User: Cys93 catches my eye on this target. It sits on a helix, with Cys5 and Cys96 also at the binding site. What surrounds it, and what does the starting binder do there?
Target, the HTH cro/C1-type domain-containing protein from Candidatus Hadarchaeia (possibly one domain of it): MKPLCEIVSGQVLPTIRAMVVKDLIKRYELSQVEVAKKLGITQPAVSQYISALRGKGGLEKKLMKVVGKEIRDLSDDVASGRLSQAEVIKRYCAICSLMKKKGIFRVFQSA
Starting binder, a 70-residue minibinder: NIRFSAESEEFRRIARDLARELSRETGRSEEELREVIRAAFEAFFDGEEMSEGELRRGLKRLVRQFFPPQ

Backbone model:
Amino acid sequence: MKPLCEIVSGQVLPTIRAMVVKDLIKRYELSQVEVAKKLGITQPAVSQYISALRGKGGLEKKLMKVVGKEIRDLSDDVASGRLSQAEVIKRYCAICSLMKKKGIFRVFQSA
Amino acid sequence: NIRFSAESEEFRRIARDLARELSRETGRSEEELREVIRAAFEAFFDGEEMSEGELRRGLKRLVRQFFPPQ
């Protein structure tokens, strides 16, 4: 069984972060520079997340099904400007913890 | 392998050491980094059996994803 930290750091977490970036661009019509400012990351990192999401459509669809609401709620809070970078990170951790509680990671860990 | 807890001396030492190291790499305060390290531990490592080295490497990888070195 793959350790949870390997799955999270290598596949799941980057995809969740990319989905938040995509959501901010699409729903809030923010530029990549504005997204970078709101998330406390560099604009090249934003571009990299968008690029990385290409080719991950299967994982994105699965994540949308199981934690889509939580991702949209996080995007809403980021767009409002109310969250520090550390608070955004804690929200990423909370989303992953919810997936763990629902037993969803066992499917990913068997791969 | 050890089952670490957030209250254990072993975890507190690991978190303190990592926060100092990552503070130097990122310019973030040690307090902010300890907060993030604790959140990551509770979400992904609490209840898991692993070596101290595995825990340190896993936490470092996660925090570096959020706060890349300068």

Model: Cys93 belongs to a largely greasy surface, with the target's Leu4, Val8, Leu13 and Ile89 nearby and two lysines, Lys90 and Lys100, toward its edges. The binder's helix 2 lays Ala39, Ala43 and Phe44 against Cys93, while Glu35 forms a salt bridge with Lys90. Helix 3 brings Gln65 to Ser9, Leu13 and Pro14, and Phe66 to Leu13, Arg17, Ile89 and Tyr92. Structures and outcomes here are all computed, not measured, so any effect on binding is a prediction that may be mistaken.

User: Take A39I plus F67I first. Ala39 touches the target's Lys90 and Cys93, and Phe67, in the loop after helix 3, covers Gln85 and Ile89. Does more bulk at one site and less at the other help?

Model: No, this candidate is a much poorer predicted binder, and the starting design remains the running best. The model finds no placement it trusts, so there are no new contacts to interpret and no way to divide the blame between the two mutations.

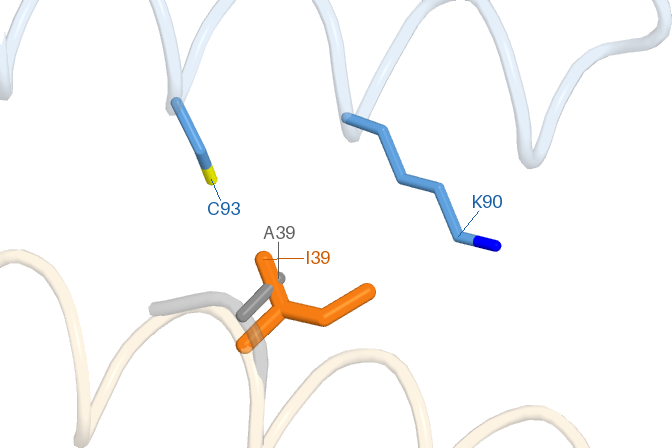
Close-up of A39I, with the old side chain in gray, the new one in orange and the target's Lys90 and Cys93 in blue. Here and below, any dashes link polar atoms that lie close in one sampled model; the text goes by what most predictions agree on, which may be fewer bonds.

User: What about R28N plus Q65Y? Arg28, in the loop before helix 2, hydrogen-bonds to Gln85. Gln65 hydrogen-bonds to the backbone of Ser9, lies against Leu13 and Pro14, and uses its own backbone to reach Arg17.

Model: Predicted affinity is about level, so the running best stays. Asn28 loses the Gln85 bond. Tyr65 keeps Leu13 and Pro14, adds contact with Arg17, and hydrogen-bonds to Tyr49 and the backbone of Leu13 instead of Ser9. Gains at one site may offset the loss at the other, though the pair cannot prove it.

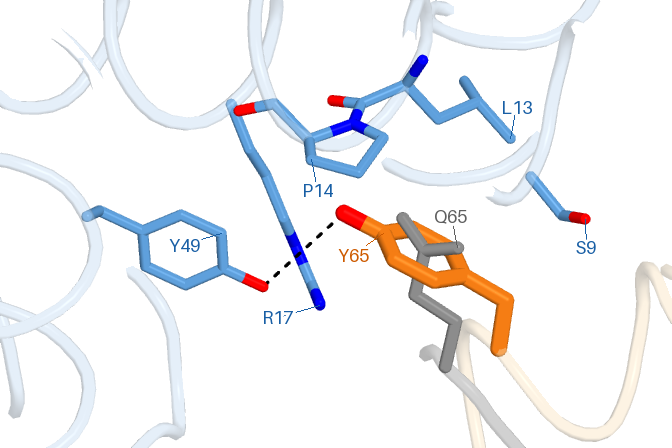
Close-up of Q65Y beside the target's Ser9, Leu13, Pro14, Arg17 and Tyr49.

User: Now R28E plus R61V. Arg28 still holds Gln85, while Arg61 on helix 3 only grazes Cys5, Glu6 and Ser9.

Model: This candidate comes out behind in the prediction and is not carried forward. Glu28 makes no steady contact, and Val61 merely brushes Ser9. Losing the Gln85 bond may contribute, but Asn28 lost it too without a net penalty in its pair, so the contacts leave the cause open.

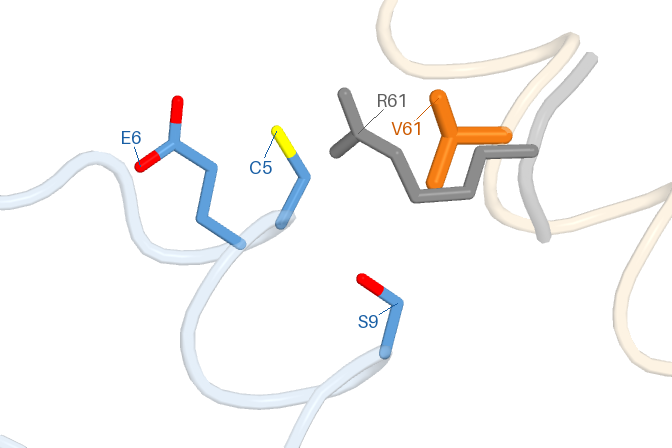
Close-up of R61V near the target's Cys5, Glu6 and Ser9.

User: Next is F44V alone. Phe44, on helix 2, fills space against Val8, Cys93 and Cys96. Is trading an aromatic ring for a smaller greasy side chain a loss?

Model: By the model, this candidate is more likely to bind, and it becomes the running best. Val44 touches Cys5 and Val8. Elsewhere, Ala43's backbone gains a hydrogen bond to Lys100, and Leu62 reaches Leu13. A smaller side chain that is still hydrophobic may let the neighboring residues settle closer.

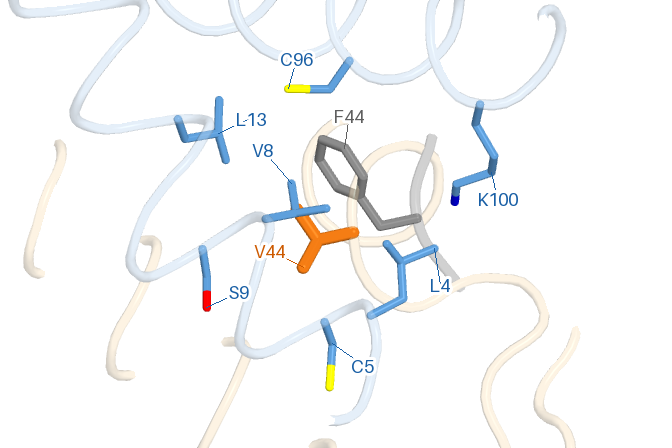
Close-up of F44V with the target's Leu4, Cys5, Val8, Ser9, Leu13, Cys96 and Lys100.

User: With Val44 in place, try A39F. Ala39 lies against Lys90 and Cys93.

Model: The mutation is expected to reduce affinity, so Ala39 stays. Phe39 still meets Lys90 and Cys93, and there are gains elsewhere: Val44 reaches Leu4, Glu48 pairs with Lys100, and Arg61 hydrogen-bonds to Ser9. But Glu35 loses its salt bridge with Lys90, and Glu32 and Val36 both leave Ala86. The larger ring may be crowding its neighbors out of place.

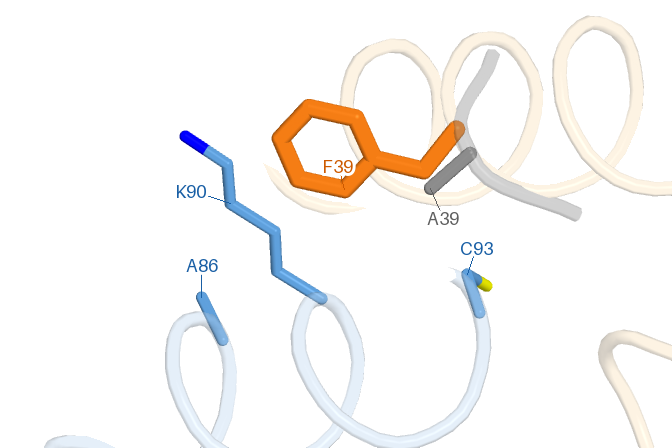
Close-up of A39F with the target's Ala86, Lys90 and Cys93.

User: Then A40Y plus L62F. Ala40 on helix 2 only skims Cys93, and Leu62 on helix 3 covers Ser9 and Leu13.

Model: This candidate is a far better predicted binder and becomes the running best. The binder shifts on the target. Tyr40 now covers Val8 and Cys93 and hydrogen-bonds to both the side chain and backbone of Ser9; Phe62 spans Leu13, Ile89 and Cys93. Ala43 also reaches Ser97, and Val44 reaches Leu4 and Cys96. Glu35's salt bridge and the Ala86 contacts disappear, just as they did with Phe39, so their loss is not decisive by itself. Tyrosine suits a site that is part greasy, part polar, but the pair does not show which mutation matters more.

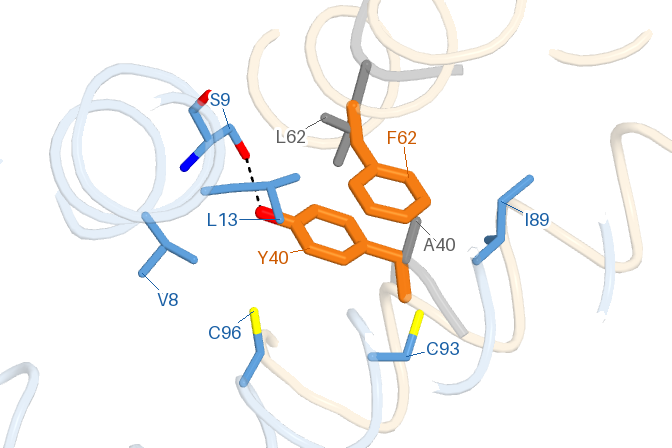
Close-up of A40Y plus L62F with the target's Val8, Ser9, Leu13, Ile89, Cys93 and Cys96.

User: From there, R12Q plus Q65V. Arg12 on helix 1 has no steady target contact. Gln65 still bonds to the backbone of Ser9, rests on Leu13 and Pro14, and reaches Arg17 through its own backbone.

Model: Predicted affinity decreases, and neither mutation is kept. Gln12 touches nothing, as Arg12 did. Val65 keeps only backbone hydrogen bonds, to Arg17 and Tyr49. Glu35 regains its salt bridge with Lys90, but Val44 lets go of Cys96. Valine cannot replace glutamine's side-chain hydrogen bond, which may be part of the cost.

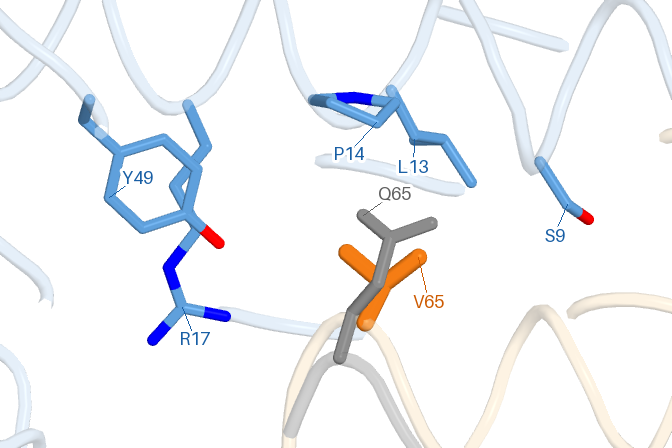
Close-up of Q65V, tried with R12Q, beside the target's Ser9, Leu13, Pro14, Arg17 and Tyr49.

User: How about R61N plus F67K? In the running best, Arg61 lies along Ser9 and Gly10, and Phe67 covers Gln85 and Ile89.

Model: The model makes this one much less likely to bind, and the running best is unchanged. Asn61 finds no steady contact, and Lys67 just skims Gly40. Glu32, Glu35 and Val36 recover contacts with Ala86 or Lys90, yet Tyr40 loses both hydrogen bonds to Ser9 and Val44 leaves Cys96. A charged lysine is a poor stand-in for an aromatic ring beside Ile89, though Asn61 may share the blame.

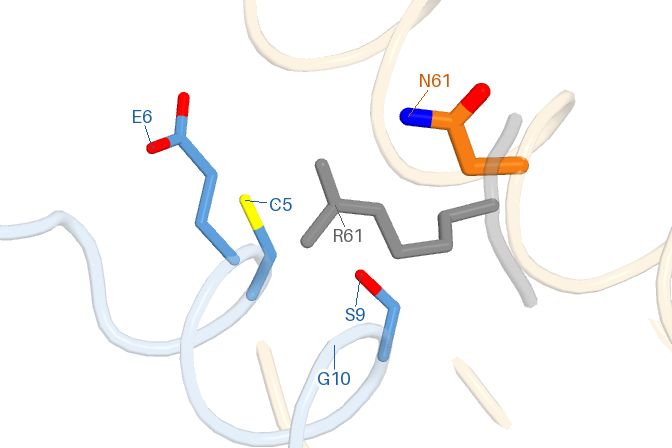
Close-up of R61N with the target's Cys5, Glu6, Ser9 and Gly10.

User: And A39I plus F66R? Ala39 now only grazes Cys93. Phe66, on helix 3, meets Arg17, Ile89 and Tyr92, and its backbone bonds to Gln85.

Model: It falls far behind in the prediction and is dropped. Again the model settles on no trustworthy placement, so the new contacts are unknown. Putting a positive charge near Arg17 and greasy Ile89 looks unfavorable, but Ile39 is present too, and the two effects cannot be separated.

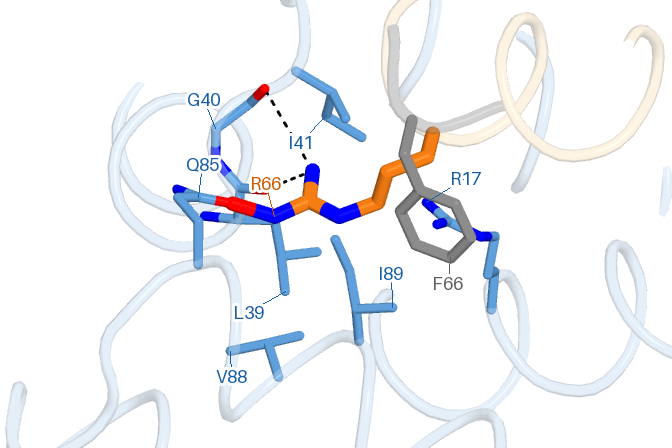
Close-up of F66R with the target's Arg17, Leu39, Gly40, Ile41, Gln85, Val88 and Ile89.

User: Let me isolate Q65V. Gln65 has the same contacts as before: Ser9, Leu13, Pro14 and Arg17.

Model: On its own, it is still a poorer predicted binder, so Gln65 stays. Val65 keeps only the backbone bond to Arg17. Tyr40 picks up Leu13, but Val44 loses Cys96 and Phe66's backbone loses Gln85. With no other mutation present, the drop belongs to this swap, and valine's missing polar group is a plausible reason.

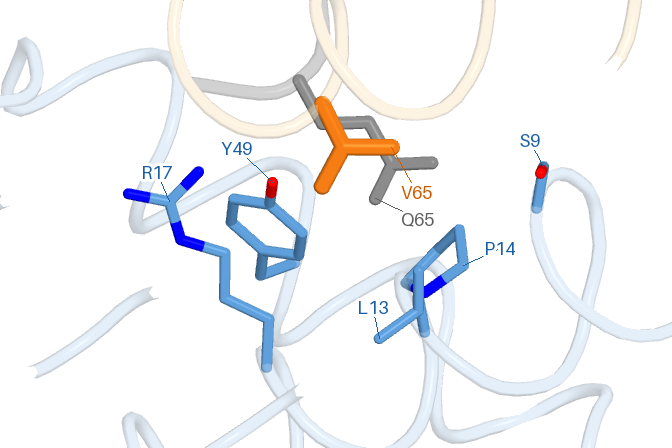
Close-up of Q65V alone beside the target's Ser9, Leu13, Pro14, Arg17 and Tyr49.

User: Try Y40F plus V44F. Tyr40 covers Val8 and Cys93 and bonds twice to Ser9. Val44 touches Leu4, Val8 and Cys96, with a backbone bond to Lys100.

Model: This pair is expected to reduce affinity, and both residues stay as they were. Phe40 meets Ile89 and Cys93 but has no hydroxyl, and its bonds to Ser9 are gone. Phe44 meets Val8, Cys93 and Cys96 without the Lys100 bond. Glu35 regains Lys90, which does not make up the difference. The lost polar contacts may matter, though Phe44 could be just as responsible.

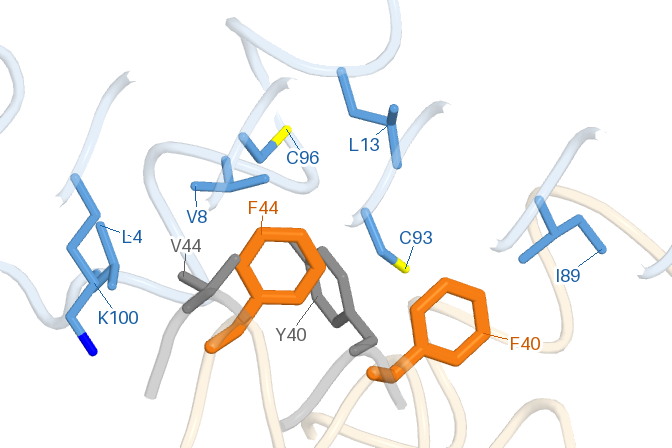
Close-up of Y40F plus V44F with the target's Leu4, Val8, Leu13, Ile89, Cys93, Cys96 and Lys100.

User: What does V44D do by itself, given Val44's contacts with Leu4, Val8 and Cys96 and its backbone bond to Lys100?

Model: Predicted affinity decreases sharply, and Val44 remains. Asp44 touches only Cys5, with a hydrogen bond to its backbone. Tyr40 loses Val8 and both bonds to Ser9, while Val36 gains Ala86 and Ala39 gains Lys90. A negative charge is likely costly among such greasy neighbors.

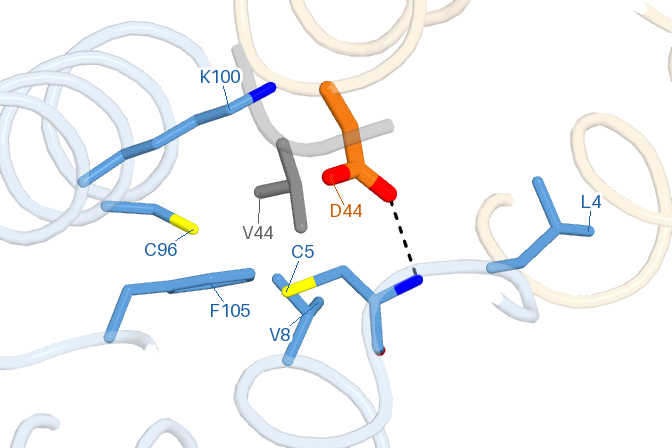
Close-up of V44D with the target's Leu4, Cys5, Val8, Cys96, Lys100 and Phe105.

User: Consider E32L plus D46E. Glu32 on helix 2 has no steady contact, and Asp46, in the loop after it, bonds to Lys100 through its backbone.

Model: This candidate comes out ahead in the prediction and becomes the running best. Leu32 lightly touches Ala86, and Glu46 keeps the backbone bond to Lys100. Glu35 also regains its contact and salt bridge with Lys90. That restored charge pairing may help, but the gain cannot be assigned to either mutation.

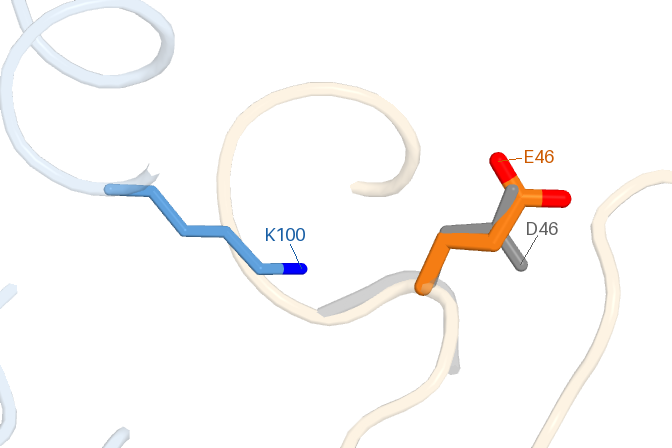
Close-up of D46E with the target's Lys100.

User: Now A43Y plus F45Y, both on helix 2. Ala43 touches Cys93 and Ser97; Phe45 touches Leu4 and Cys5.

Model: It is a far poorer predicted binder, so neither is kept. Locally it looks richer: Tyr43 adds Ala94 and a backbone bond to Ser97, and Tyr45 adds a hydrogen bond to the backbone of Cys5. Ala39, Met50 and Glu54 gain contacts as well, to Lys90, Cys5 and Pro3. Against that, Tyr40 loses its bond to the Ser9 side chain, Val44 loses Cys96, and Glu54 loses Cys5. Tyr43's bulk may disturb its neighbors, but the contacts do not really explain so large a drop.

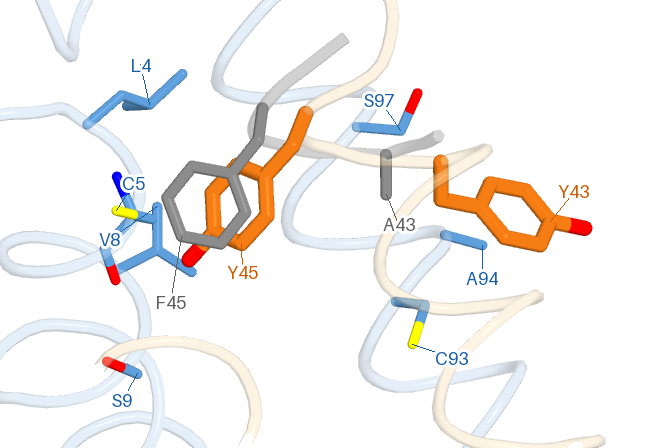
Close-up of A43Y plus F45Y with the target's Leu4, Cys5, Val8, Ser9, Cys93, Ala94 and Ser97.

User: And E35T plus Q65R? Glu35 pairs with Lys90, and Gln65 still spans Ser9, Leu13, Pro14 and Arg17.

Model: By the model, it is much less likely to bind, and the running best holds. Thr35 only skims Ala86 and Lys90. Arg65 bonds to Ser9's side chain and backbone and lies on Ser9 and Gly10, but gives up Leu13, Pro14 and Arg17. Leu32 gains Ala86 and Val44 gains Cys5; Tyr40 trades its Ser9 bonds for one to the backbone of Cys5, and Arg28 loses Gln85. Uncharged threonine cannot form a salt bridge with Lys90, a likely part of the cost, but the shares are unknown.

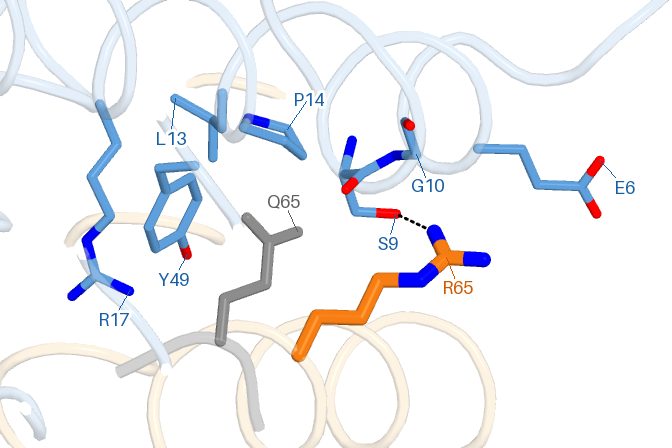
Close-up of Q65R with the target's Glu6, Ser9, Gly10, Leu13, Pro14, Arg17 and Tyr49.

User: What about A39D plus F45I? Ala39 touches Cys93, and Phe45 rests on Leu4 and Cys5.

Model: This one comes out behind, and both mutations are left out. Asp39 gains a salt bridge with Lys90, and Ile45 keeps Cys5 but loses Leu4. Tyr40 bonds to the backbone of Cys5 but no longer to the Ser9 side chain. Met50 gains Cys5 and Glu54 gains Pro3, while Val44 leaves Cys96. Glu35 already serves Lys90, so a second acid may add little.

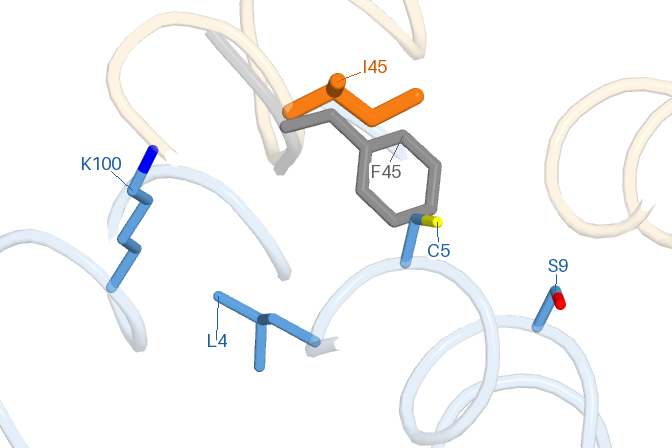
Close-up of F45I with the target's Leu4, Cys5, Ser9 and Lys100.

User: Then F66H alone. Phe66 covers Arg17, Ile89 and Tyr92, and its backbone bonds to Gln85.

Model: The mutation is expected to reduce affinity greatly, and Phe66 stays. His66 touches the same three residues but loses the backbone bond to Gln85. Tyr40 and Gly58 each lose a bond to Ser9, and Glu54 leaves Cys5. Histidine is more polar than phenylalanine, which probably suits this greasy contact less well.

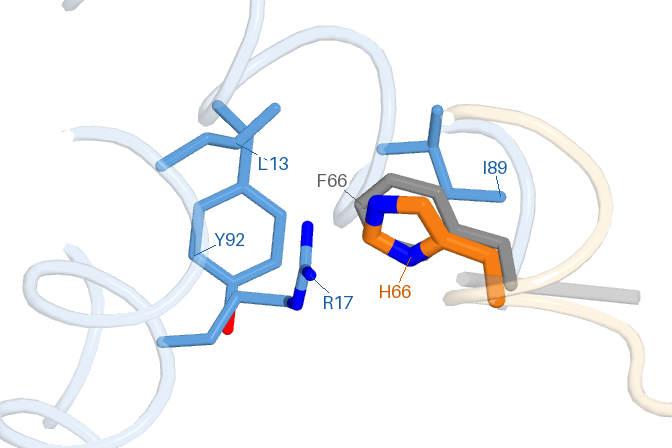
Close-up of F66H with the target's Leu13, Arg17, Ile89 and Tyr92.

User: So which design finishes as the best, and what does it contain?

Model: The overall best is the candidate that brought in E32L plus D46E, on top of F44V and A40Y plus L62F. It is a far better predicted binder than the starting design.
Final binder: NIRFSAESEEFRRIARDLARELSRETGRSEELLREVIRAYFEAVFEGEEMSEGELRRGLKRFVRQFFPPQ

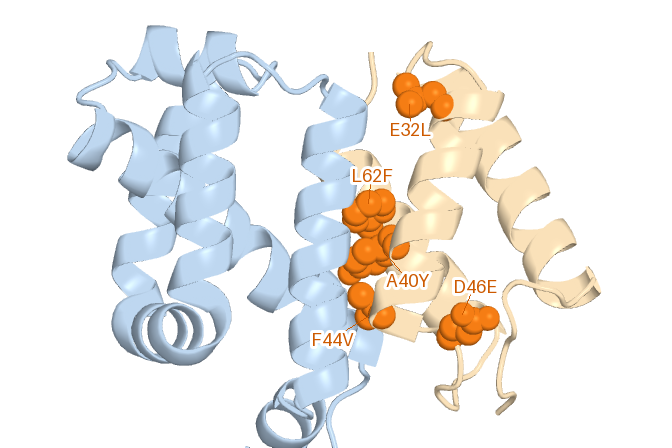
The whole final complex, with the target in pale blue, the binder in pale orange and the side chains that differ from the start as orange spheres.

User: What does this target want from a binder, then?

Model: The predictions favor a closely fitted, mostly greasy helix 2 with a few well-placed polar groups. Position 44 wants a small hydrophobic side chain near Leu4, Val8 and Cys96: valine beats phenylalanine in a direct swap, and aspartate alone does badly. Position 39 favors alanine. Phenylalanine alone is worse there, and isoleucine and aspartate appear only in losing pairs. Alanine at 43 and phenylalanine at 45 also look preferable, on paired evidence only.

Tyrosine at 40 can cover Val8 and Cys93 while bonding to Ser9, and phenylalanine at 62 can span Leu13, Ile89 and Cys93. They arrived together, so their credit is shared. On helix 3, position 66 wants phenylalanine, since even histidine costs a lot. Position 65 wants a side chain with both polar and packing ability: glutamine works, valine alone is worse, and tyrosine broke even in its pair. Phenylalanine at 67 looks useful over Gln85 and Ile89, though its replacements were never tested alone.

At the edges, an acid at 35 suits Lys90, and Glu48 pairs with Lys100 in the final model. The Lys90 pairing seems helpful rather than essential, since one large predicted gain came without it. Arginines at 28 and 61 are reasonable to keep, but their separate value is unsettled. Above all, avoid charge in the greasy center and bulk at position 39, and do not judge a mutation by its new contacts alone: several candidates gained some and still fell behind.